Interviewer: The target is a bacterial DUF2795 domain-containing protein: MAKLNPIQVQKHLKGVDYPANREELIKRAQQNGADENAISVLQQIPDREYQAPTEVSEAVGDIV

The starting antibody Fv, numbered sequentially along each chain, is: VH: QVQLQQSGAELVKPGASVKLSCTPSGFTSSIITVQWVKQRPEQGLEWIGRIYLSSGNTKYDPKFQGKATITADTSSNTAYLQLSSLTSEDTAVYYCASREWIDDDDELGVYWGQGTTVTVSS VL: DIEMTQSPSSLGVSVGEKVTMSCKSSQNLFNSAFNVNLLAWYQQKPGQSPKLLIYWASNRASGVPDRFTGTGSGTDFTLTISSVKAEDLAVYYCQQSYNGIYTFGAGTKLELK

This is the structural model for those sequences.
């Protein structure tokens, strides 16, 4: 099964308009063809407003 | 070559405060995490907390809340650990460490500084 | 809080022996989204900084010899050294990273007989 790190998760978030909340990140990832594992990762980050890609990468890094 | 350079040894009195530094270099990632780890003489490793240098976001082990304050200065690319109200229990080596995910592979790199000895003595 | 329990606290071995050491967590460390156990092993030789050996319970870090193997899942983890070398004298720590607070176990000290 594929393992995901913050670098790989960011590939699914191309085109996100920041600031963005978790729901918006998930919607963009779905639009970009992210699989169930990538969506599950995004569901585990805190539900808050993210100001930039780096904040999302930090949140993913905390849970991997 | 990734390196974390730590500040020099400290000899301090009980009740004082001390501020230790850690400067990473050679990282390719735009996201640098600095973790702080305590090790008392002849004792194990205790994780204190971490900071993301870019955002300043911190997280602490609850045992160290009120004792430790982790900050960063982005202009100098340096993380700091401040210890307050020092007691003999704070005598230890303090390490900084950083994690970096290696591009294209699910490989993790963890890099450690040389440690800073803090001695709290009356 | 996630508690990490390592056993034994120390063990004596001869060069060439196979050794195992245990790490137990108070909570399941399996993350189903990543399909990994968020458990690492570190080696600290006398007078040195710690060094990462194993992450995600079973993945060797770069440059770590094949004689080091991590196994286990959930709450029970094992580090095995298949044929101990003199240079393996160290304290071995497990560390959980499940909740963003990275808790170390108390360590297992490996000594030569």
């Amino acid at each position: 099964m594929a393992k995901l790190n913050p670098i790989q998760v960011q590939k699914h978030l191309k085109g996100v308009d920041y600031p963005a909340n978790r729901e918006e990140l998930i919607k963009r990832a779905q639009q970009n063809g992210a699989d169930e594992n990538a969506i599950s990762v995004l569901q585990q980050i805190p539900d808050r407003e993210y100001q930039a890609p780096t904040e999302v990468s930090e949140a993913v890094g905390d849970i991997v | 070559q990734v390196q974390l350079q730590q500040s020099g040894a400290e000899l301090v009195k009980p009740g004082a405060s001390v501020k230790l530094s850690c400067t990473p270099s050679g990282f390719t990632s735009s996201i640098i995490t600095v973790q702080w780890v305590k090790q008392r003489p002849e004792q194990g490793l205790e994780w204190i907390g971490r900071i993301y240098l870019s955002s300043g976001n911190t997280k602490y082990d609850p045992k160290f809340q009120g004792k430790a304050t982790i900050t960063a200065d982005t202009s100098s690319n340096t993380a700091y650990l401040q210890l307050s109200s020092l007691t003999s229990e704070d005598t230890a080596v303090y390490y900084c460490a950083s994690r970096e995910w290696i591009d294209d592979d699910d490989e993790l790199g963890v890099y450690w500084g040389q440690g800073t000895t803090v001695t709290v003595s009356s | 809080d996630i508690e990490m329990t390592q056993s034994p606290s120390s063990l004596g071995v001869s060069v060439g022996e196979k050794v195992t050491m245990s790490c137990k967590s108070s909570q399941n460390l399996f993350n189903s989204a990543f399909n990994v156990n968020l458990l690492a092993w570190y080696q600290q030789k006398p007078g040195q900084s710690p060094k990462l050996l194993i992450y995600w319970a079973s993945n060797r870090a770069s440059g770590v010899p094949d004689r080091f193997t991590g196994t286990g899942s959930g709450t029970d983890f094992t580090l095995t050294i298949s044929s101990v070398k003199a240079e393996d004298l160290a304290v071995y720590y497990c560390q959980q990273s499940y909740n963003g607070i990275y808790t170390f176990g108390a360590g297992t000290k490996l000594e030569l007989k």

Designer: Structures and outcomes alike are computer predictions, with no lab measurement behind them.

Interviewer: The first variant is VH Y52D, in CDR-H2. What does the tyrosine touch, and what happens?

Designer: It lies against target E58 and D62, hydrogen bonding to the E58 backbone and to D62. The mutation is computed to be strongly unfavorable, and no reliable pose emerges. Aspartate removes the ring and brings a negative charge toward two acidic residues, which probably repel it.

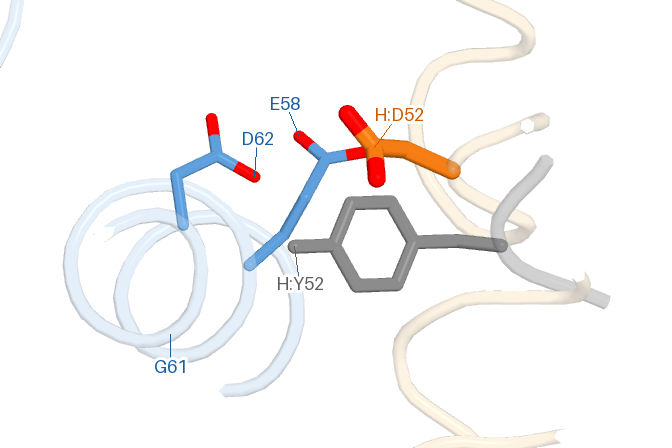
VH Y52D near target E58, G61 and D62, with the old side chain gray, the new one orange and target residues blue. Each close-up shows one of several predicted models, with close polar atoms joined by dashes; only those that persist from model to model count as bonds in the text.

Interviewer: What about VL Y102R, in CDR-L3?

Designer: This tyrosine only grazes target G61. The change is computed to be neutral, so the starting design remains the running best. Arginine brushes target G61 and V64. Elsewhere, VH K59 gains a salt bridge to target D62 while VH N57 loses its hydrogen bond to target E58, and the two may offset each other.

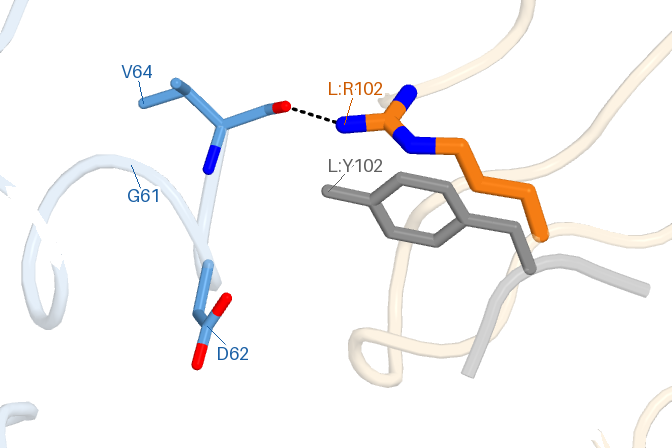
VL Y102R with target G61, D62 and V64.

Interviewer: How does VH R50I + VH Y52V + VL G100N fare?

Designer: VH R50 forms a salt bridge with target D62, VH Y52 contacts target E58 and D62, and VL G100 just reaches D62. The combination is computed to be strongly unfavorable, leaving the binder without a dependable placement. Removing two polar partners of D62 is a plausible cause, though no single mutation can be blamed.

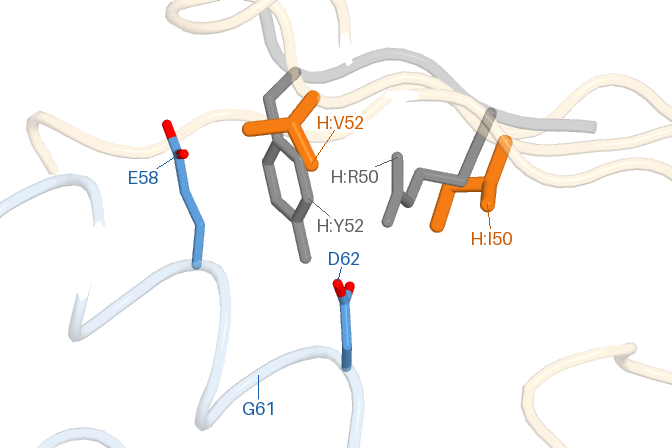
VH R50I + VH Y52V with target E58, G61 and D62.

Interviewer: And VH W101F, in CDR-H3?

Designer: The tryptophan rests on target N5, P6 and V64. Phenylalanine is computed to be favorable, and this variant becomes the running best. The new ring keeps those contacts and adds target G61. VH R99 gains a hydrogen bond to the target V64 backbone and VL F34 reaches target V60, although VH I31 leaves target T54 and VH D106 loses its bond to target N5. The smaller ring may let neighboring residues settle closer.

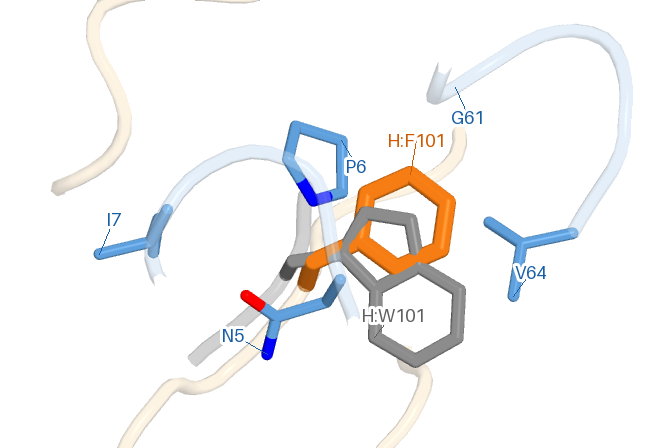
VH W101F with target N5, P6, I7, G61 and V64.

Interviewer: What does VH N57P do in CDR-H2?

Designer: In the running best, the asparagine only skims target R48 and E58. Proline is computed to be unfavorable and is not kept. It still skims E58, so the contacts explain little. Its rigid backbone might strain the loop.

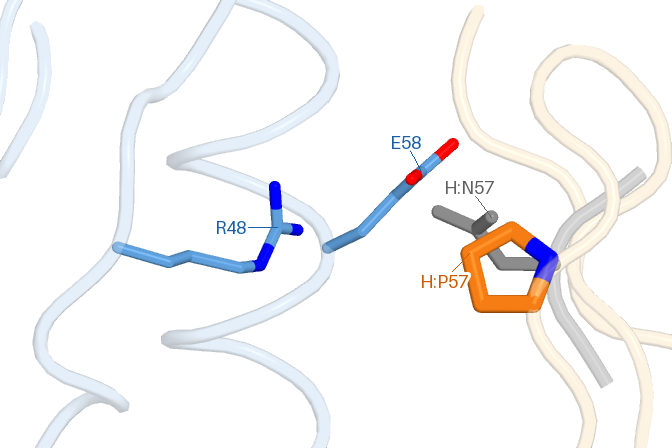
VH N57P with target R48 and E58.

Interviewer: Next is VH Y52L + VH D103E + VL S97N. What do the old residues do?

Designer: VH Y52 packs against and hydrogen bonds to target E58 and D62. VH D103 touches target I7, bonds to Q8 and forms a salt bridge with K11, while VL S97 lightly meets target D62 and V64. Together the mutations are computed to be favorable, and all three enter the running best.

The leucine keeps the packing without the hydrogen bonds, the glutamate keeps only target I7, and the asparagine bonds to the target V64 backbone. CDR-H2 also adjusts: the VH L53 backbone bonds to target E58, and VH S54 trades a bond to E58 for one to target T54. The new bonds may outweigh those lost, but this variant cannot apportion credit.

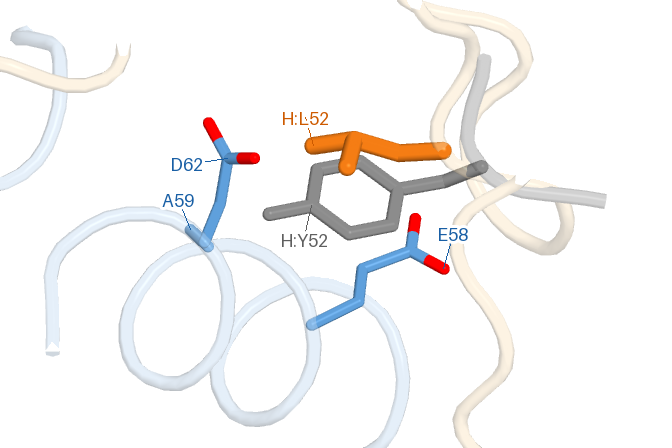
VH Y52L with target E58, A59 and D62, the old binder overlaid on the new pose.

Interviewer: What about VL A33I, in CDR-L1?

Designer: The alanine sits against target S40, on a helix. Enlarging it is computed to be unfavorable. Isoleucine covers target S40, V41 and Q44, but VL N31 loses its bond to Q44, VL F34 leaves target V60, and VL N97 loses its bond to target V64. Despite some gains elsewhere, the added bulk seems to displace useful neighbors.

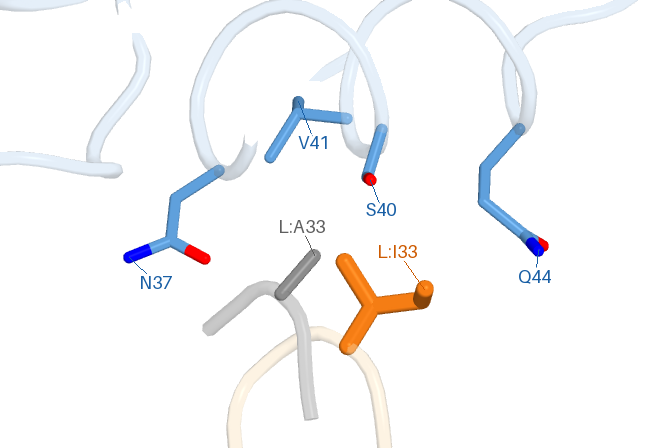
VL A33I with target N37, S40, V41 and Q44.

Interviewer: And VH S30P + VL A33M + VL G100E?

Designer: VH S30 has no lasting target contact, VL A33 touches target S40, and VL G100 grazes target D62 and I63. This set is computed to be unfavorable. Proline stays off the target, methionine reaches target S40 and Q44, and the glutamate lands near target D62. Charge repulsion or bulk at VL position 33 could be responsible, but their effects are not separated.

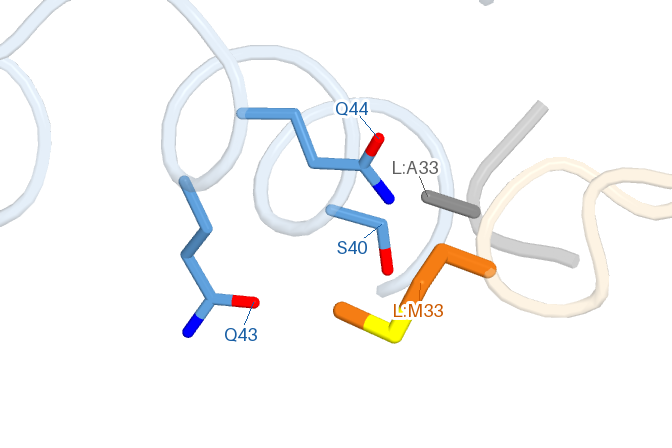
VL A33M with target S40, Q43 and Q44, the old binder overlaid on the new pose.

Interviewer: What happens with VH S55A?

Designer: This CDR-H2 serine rests on target E55 and hydrogen bonds to target E58 through both its backbone and its hydroxyl. The mutation is computed to be unfavorable, so serine stays. Alanine preserves the packing and the backbone bond, which points to the missing hydroxyl bond as a likely cost. VH R99 also loses its bond to the target G61 backbone.

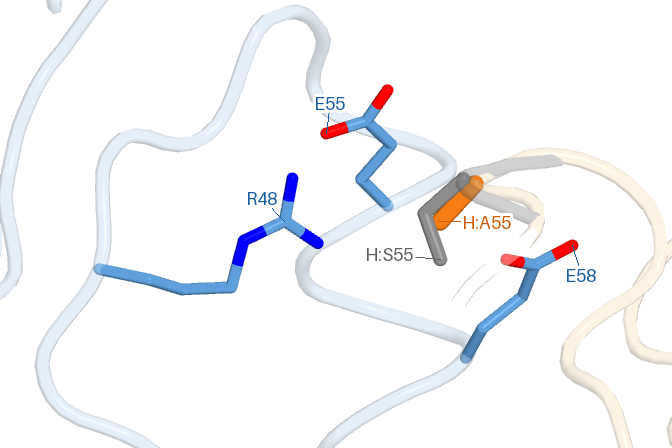
VH S55A with target R48, E55 and E58.

Interviewer: How about VH R99W, in CDR-H3?

Designer: The arginine hydrogen bonds to the backbone of target G61 and V64, where the last helix ends. Tryptophan is computed to be strongly unfavorable, with no trustworthy pose. Carbonyls exposed at a helix end suit a flexible, positive hydrogen bond donor, and a rigid, bulky ring probably cannot fill that role.

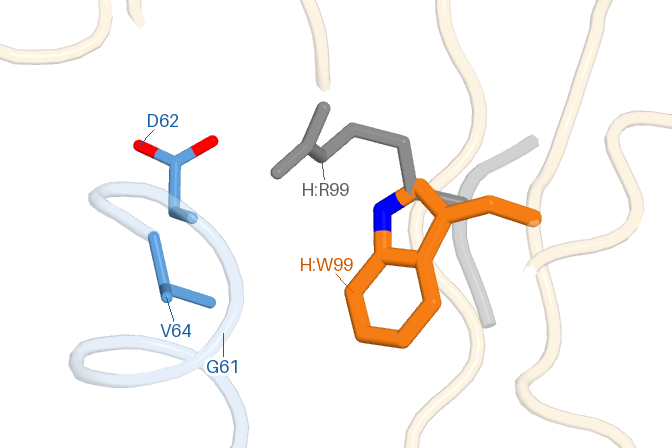
VH R99W overlaid on the earlier design's pose, with target G61, D62 and V64.

Interviewer: What comes of VH S54I + VH R99S + VL F34Y?

Designer: VH S54 bonds to target T54 and E58, VH R99 holds the helix end, and VL F34 nestles among target L4, V41, V60, I63 and V64. The variant is computed to be strongly unfavorable, and its placement is uncertain. It removes hydrogen bonding groups from two working positions and brings a hydroxyl toward a hydrophobic patch. Any of these changes could contribute.

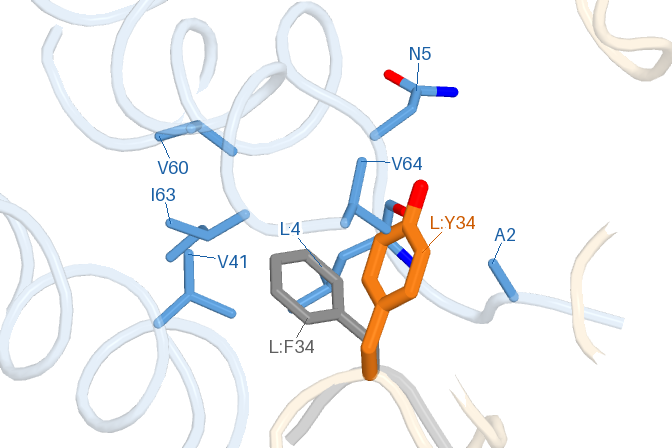
VL F34Y overlaid on the earlier design's pose, with target residues including L4, V41, V60, I63 and V64.

Interviewer: And VL Y102L?

Designer: In the current running best, this tyrosine hydrogen bonds to the side chain and backbone of target D62. Leucine is computed to be favorable and is carried forward. It makes no persistent target contact, but VH K59 gains a salt bridge to D62 and VL V36 meets target K3. Removing the ring may give the lysine room. That is at most a partial explanation, since the same bridge appears with the neutral VL Y102R in the starting background.

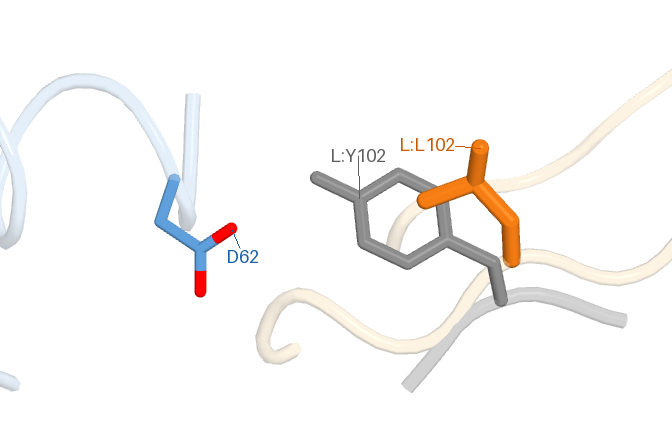
VL Y102L with target D62.

Interviewer: What about VH I32V + VH S54A + VL V36I?

Designer: VH I32 leans on target E58, VH S54 packs against and bonds to target T54 and E58, and VL V36 touches target K3. These mutations are computed to be unfavorable as a group. The new valine hardly reaches E58, the alanine keeps only its backbone bond to E58, and the isoleucine loses steady contact. The VH L53 backbone also releases E58. Several small losses probably add up.

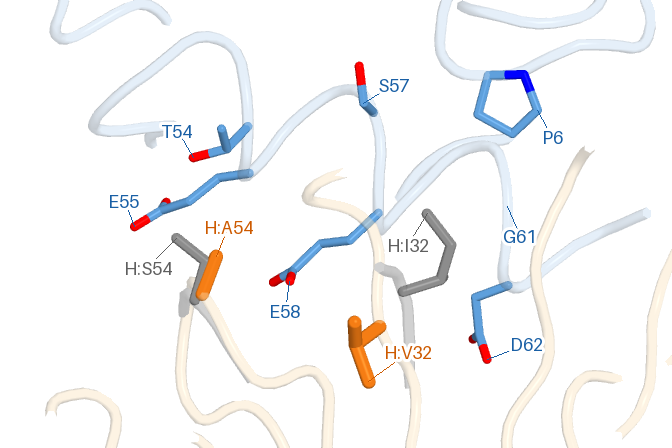
VH I32V + VH S54A with target residues including T54, E55, S57 and E58.

Interviewer: How does VH I32L + VH S55W + VH D106G compare?

Designer: VH I32 touches target E58, VH S55 contacts target E55 and E58, and VH D106 lies against target K3 and bonds to its backbone. The net effect is computed to be neutral, leaving the running best unchanged. Leucine adds target S57, tryptophan gives up the hydroxyl bond but spreads onto target P46 and R48, and glycine lets go of K3. New packing may compensate for the lost bonds.

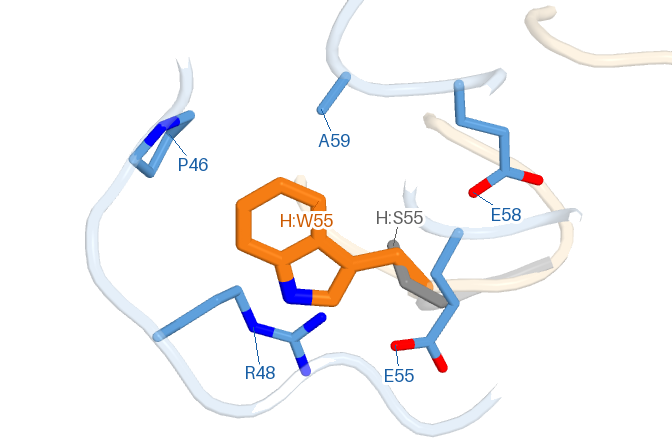
VH S55W with target P46, R48, E55, E58 and A59.

Interviewer: And VH S54R + VH S55R + VL N97Y?

Designer: The two serines fit closely around target T54, E55 and E58, while VL N97 bonds to the target V64 backbone. Replacing all three is computed to be strongly unfavorable, and no credible pose results. Arginines might seem suited to an acidic surface, but these larger side chains probably disrupt short, closely fitted hydrogen bonds. The tyrosine's share is unknown.

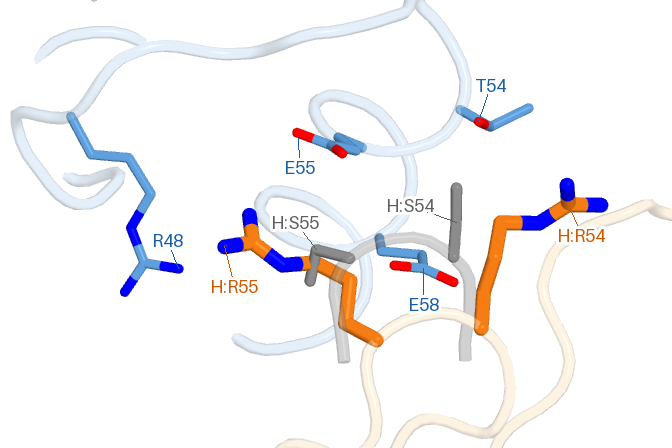
VH S54R + VH S55R with target R48, T54, E55 and E58.

Interviewer: What does VH L52Y, restoring the starting residue, do?

Designer: The leucine packs against target E58 and D62. The reversion is computed to be unfavorable. Tyrosine keeps that packing and adds a hydrogen bond to D62, but VH S54 loses its packing on target T54. This isolates leucine as the preferred residue in this background, perhaps because its size lets the loop sit better. An extra hydrogen bond does not guarantee an improvement.

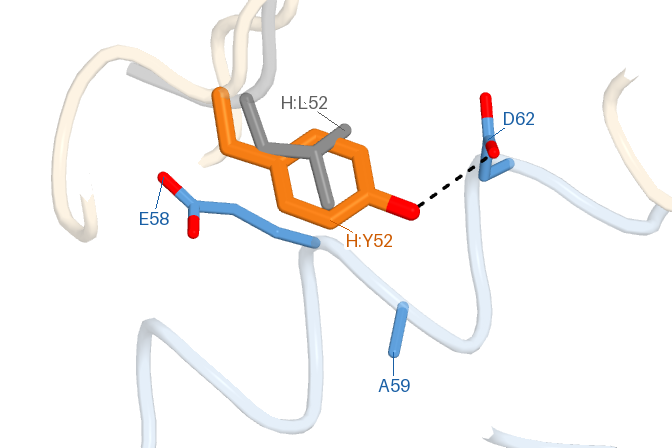
VH L52Y with target E58, A59 and D62.

Interviewer: What about VL N31A + VL V36G + VL N97L?

Designer: VL N31 bonds to target Q44, VL V36 touches target K3, and VL N97 bonds to the target V64 backbone. The result is computed to be strongly unfavorable, without a reliable arrangement of the complex. None of the new residues offers a side chain hydrogen bond, and glycine has no side chain to pack, so VL plausibly loses several footholds at once.

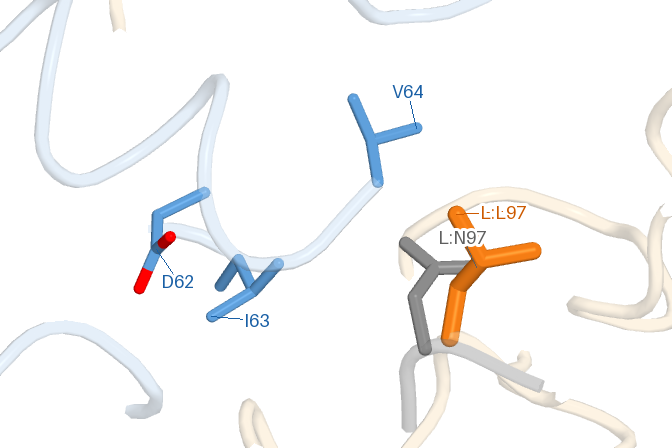
VL N97L overlaid on the earlier design's pose, with target D62, I63 and V64.

Interviewer: And VL N31R + VL N35Q + VL G100K?

Designer: VL N31 holds target Q44, while VL N35 only brushes target K3 and VL G100 skims target D62 and I63. This combination is computed to be strongly unfavorable. Arginine bonds to the target I63 backbone in place of Q44, neither glutamine nor lysine finds a steady partner, and VL V36 leaves K3. Losing the Q44 bond may matter, but the contacts do not fully explain so large a drop.

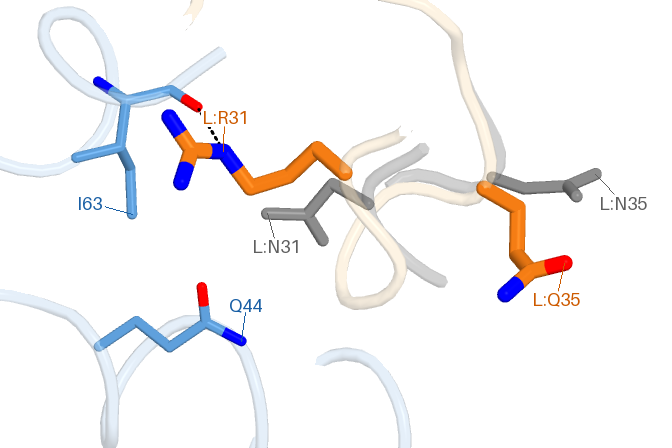
VL N31R + VL N35Q with target Q44 and I63.

Interviewer: Which design is best overall?

Designer: The one carrying VH Y52L + VH W101F + VH D103E + VL S97N + VL Y102L. It is computed to be strongly favorable relative to the start, and its interface is predicted with confidence. Its sequence is: VH: QVQLQQSGAELVKPGASVKLSCTPSGFTSSIITVQWVKQRPEQGLEWIGRILLSSGNTKYDPKFQGKATITADTSSNTAYLQLSSLTSEDTAVYYCASREFIEDDDELGVYWGQGTTVTVSS VL: DIEMTQSPSSLGVSVGEKVTMSCKSSQNLFNSAFNVNLLAWYQQKPGQSPKLLIYWASNRASGVPDRFTGTGSGTDFTLTISSVKAEDLAVYYCQQNYNGILTFGAGTKLELK

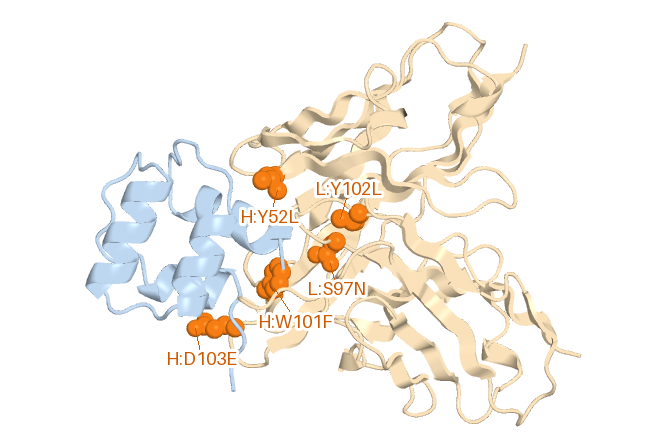
The whole final complex, with the target pale blue, the binder pale orange and side chains that differ from the start as orange spheres.

Interviewer: So what does this target want from a binder?

Designer: The predictions favor a close fit along the acidic helix bearing target E58 and D62. That means leucine at VH 52 for packing, serines at VH 54 and 55 for hydrogen bonds, and positive charges at VH 50 and 59 to pair with D62. Tryptophan at VH 55 is tolerated in one combination. At the end of that helix, they favor donors to the target backbone, namely VH R99 and VL N97, with leucine preferred over tyrosine at nearby VL 102.

Hydrophobic contact comes mainly from phenylalanines: VH F101 against target P6 and V64, and VL F34 in the patch around target L4, V41 and I63. Beside that patch, the predictions favor a small alanine at VL 33 and keeping VL N31 bonded to target Q44.

They argue against aspartate at VH 52, alanine at VH 55, proline at VH 57, tryptophan at VH 99 and extra bulk at VL 33. With less certainty, because the mutations come in groups, they also discourage arginines at VH 54 and 55, either charge at VL 100, and replacing the asparagines at VL 31 and 97.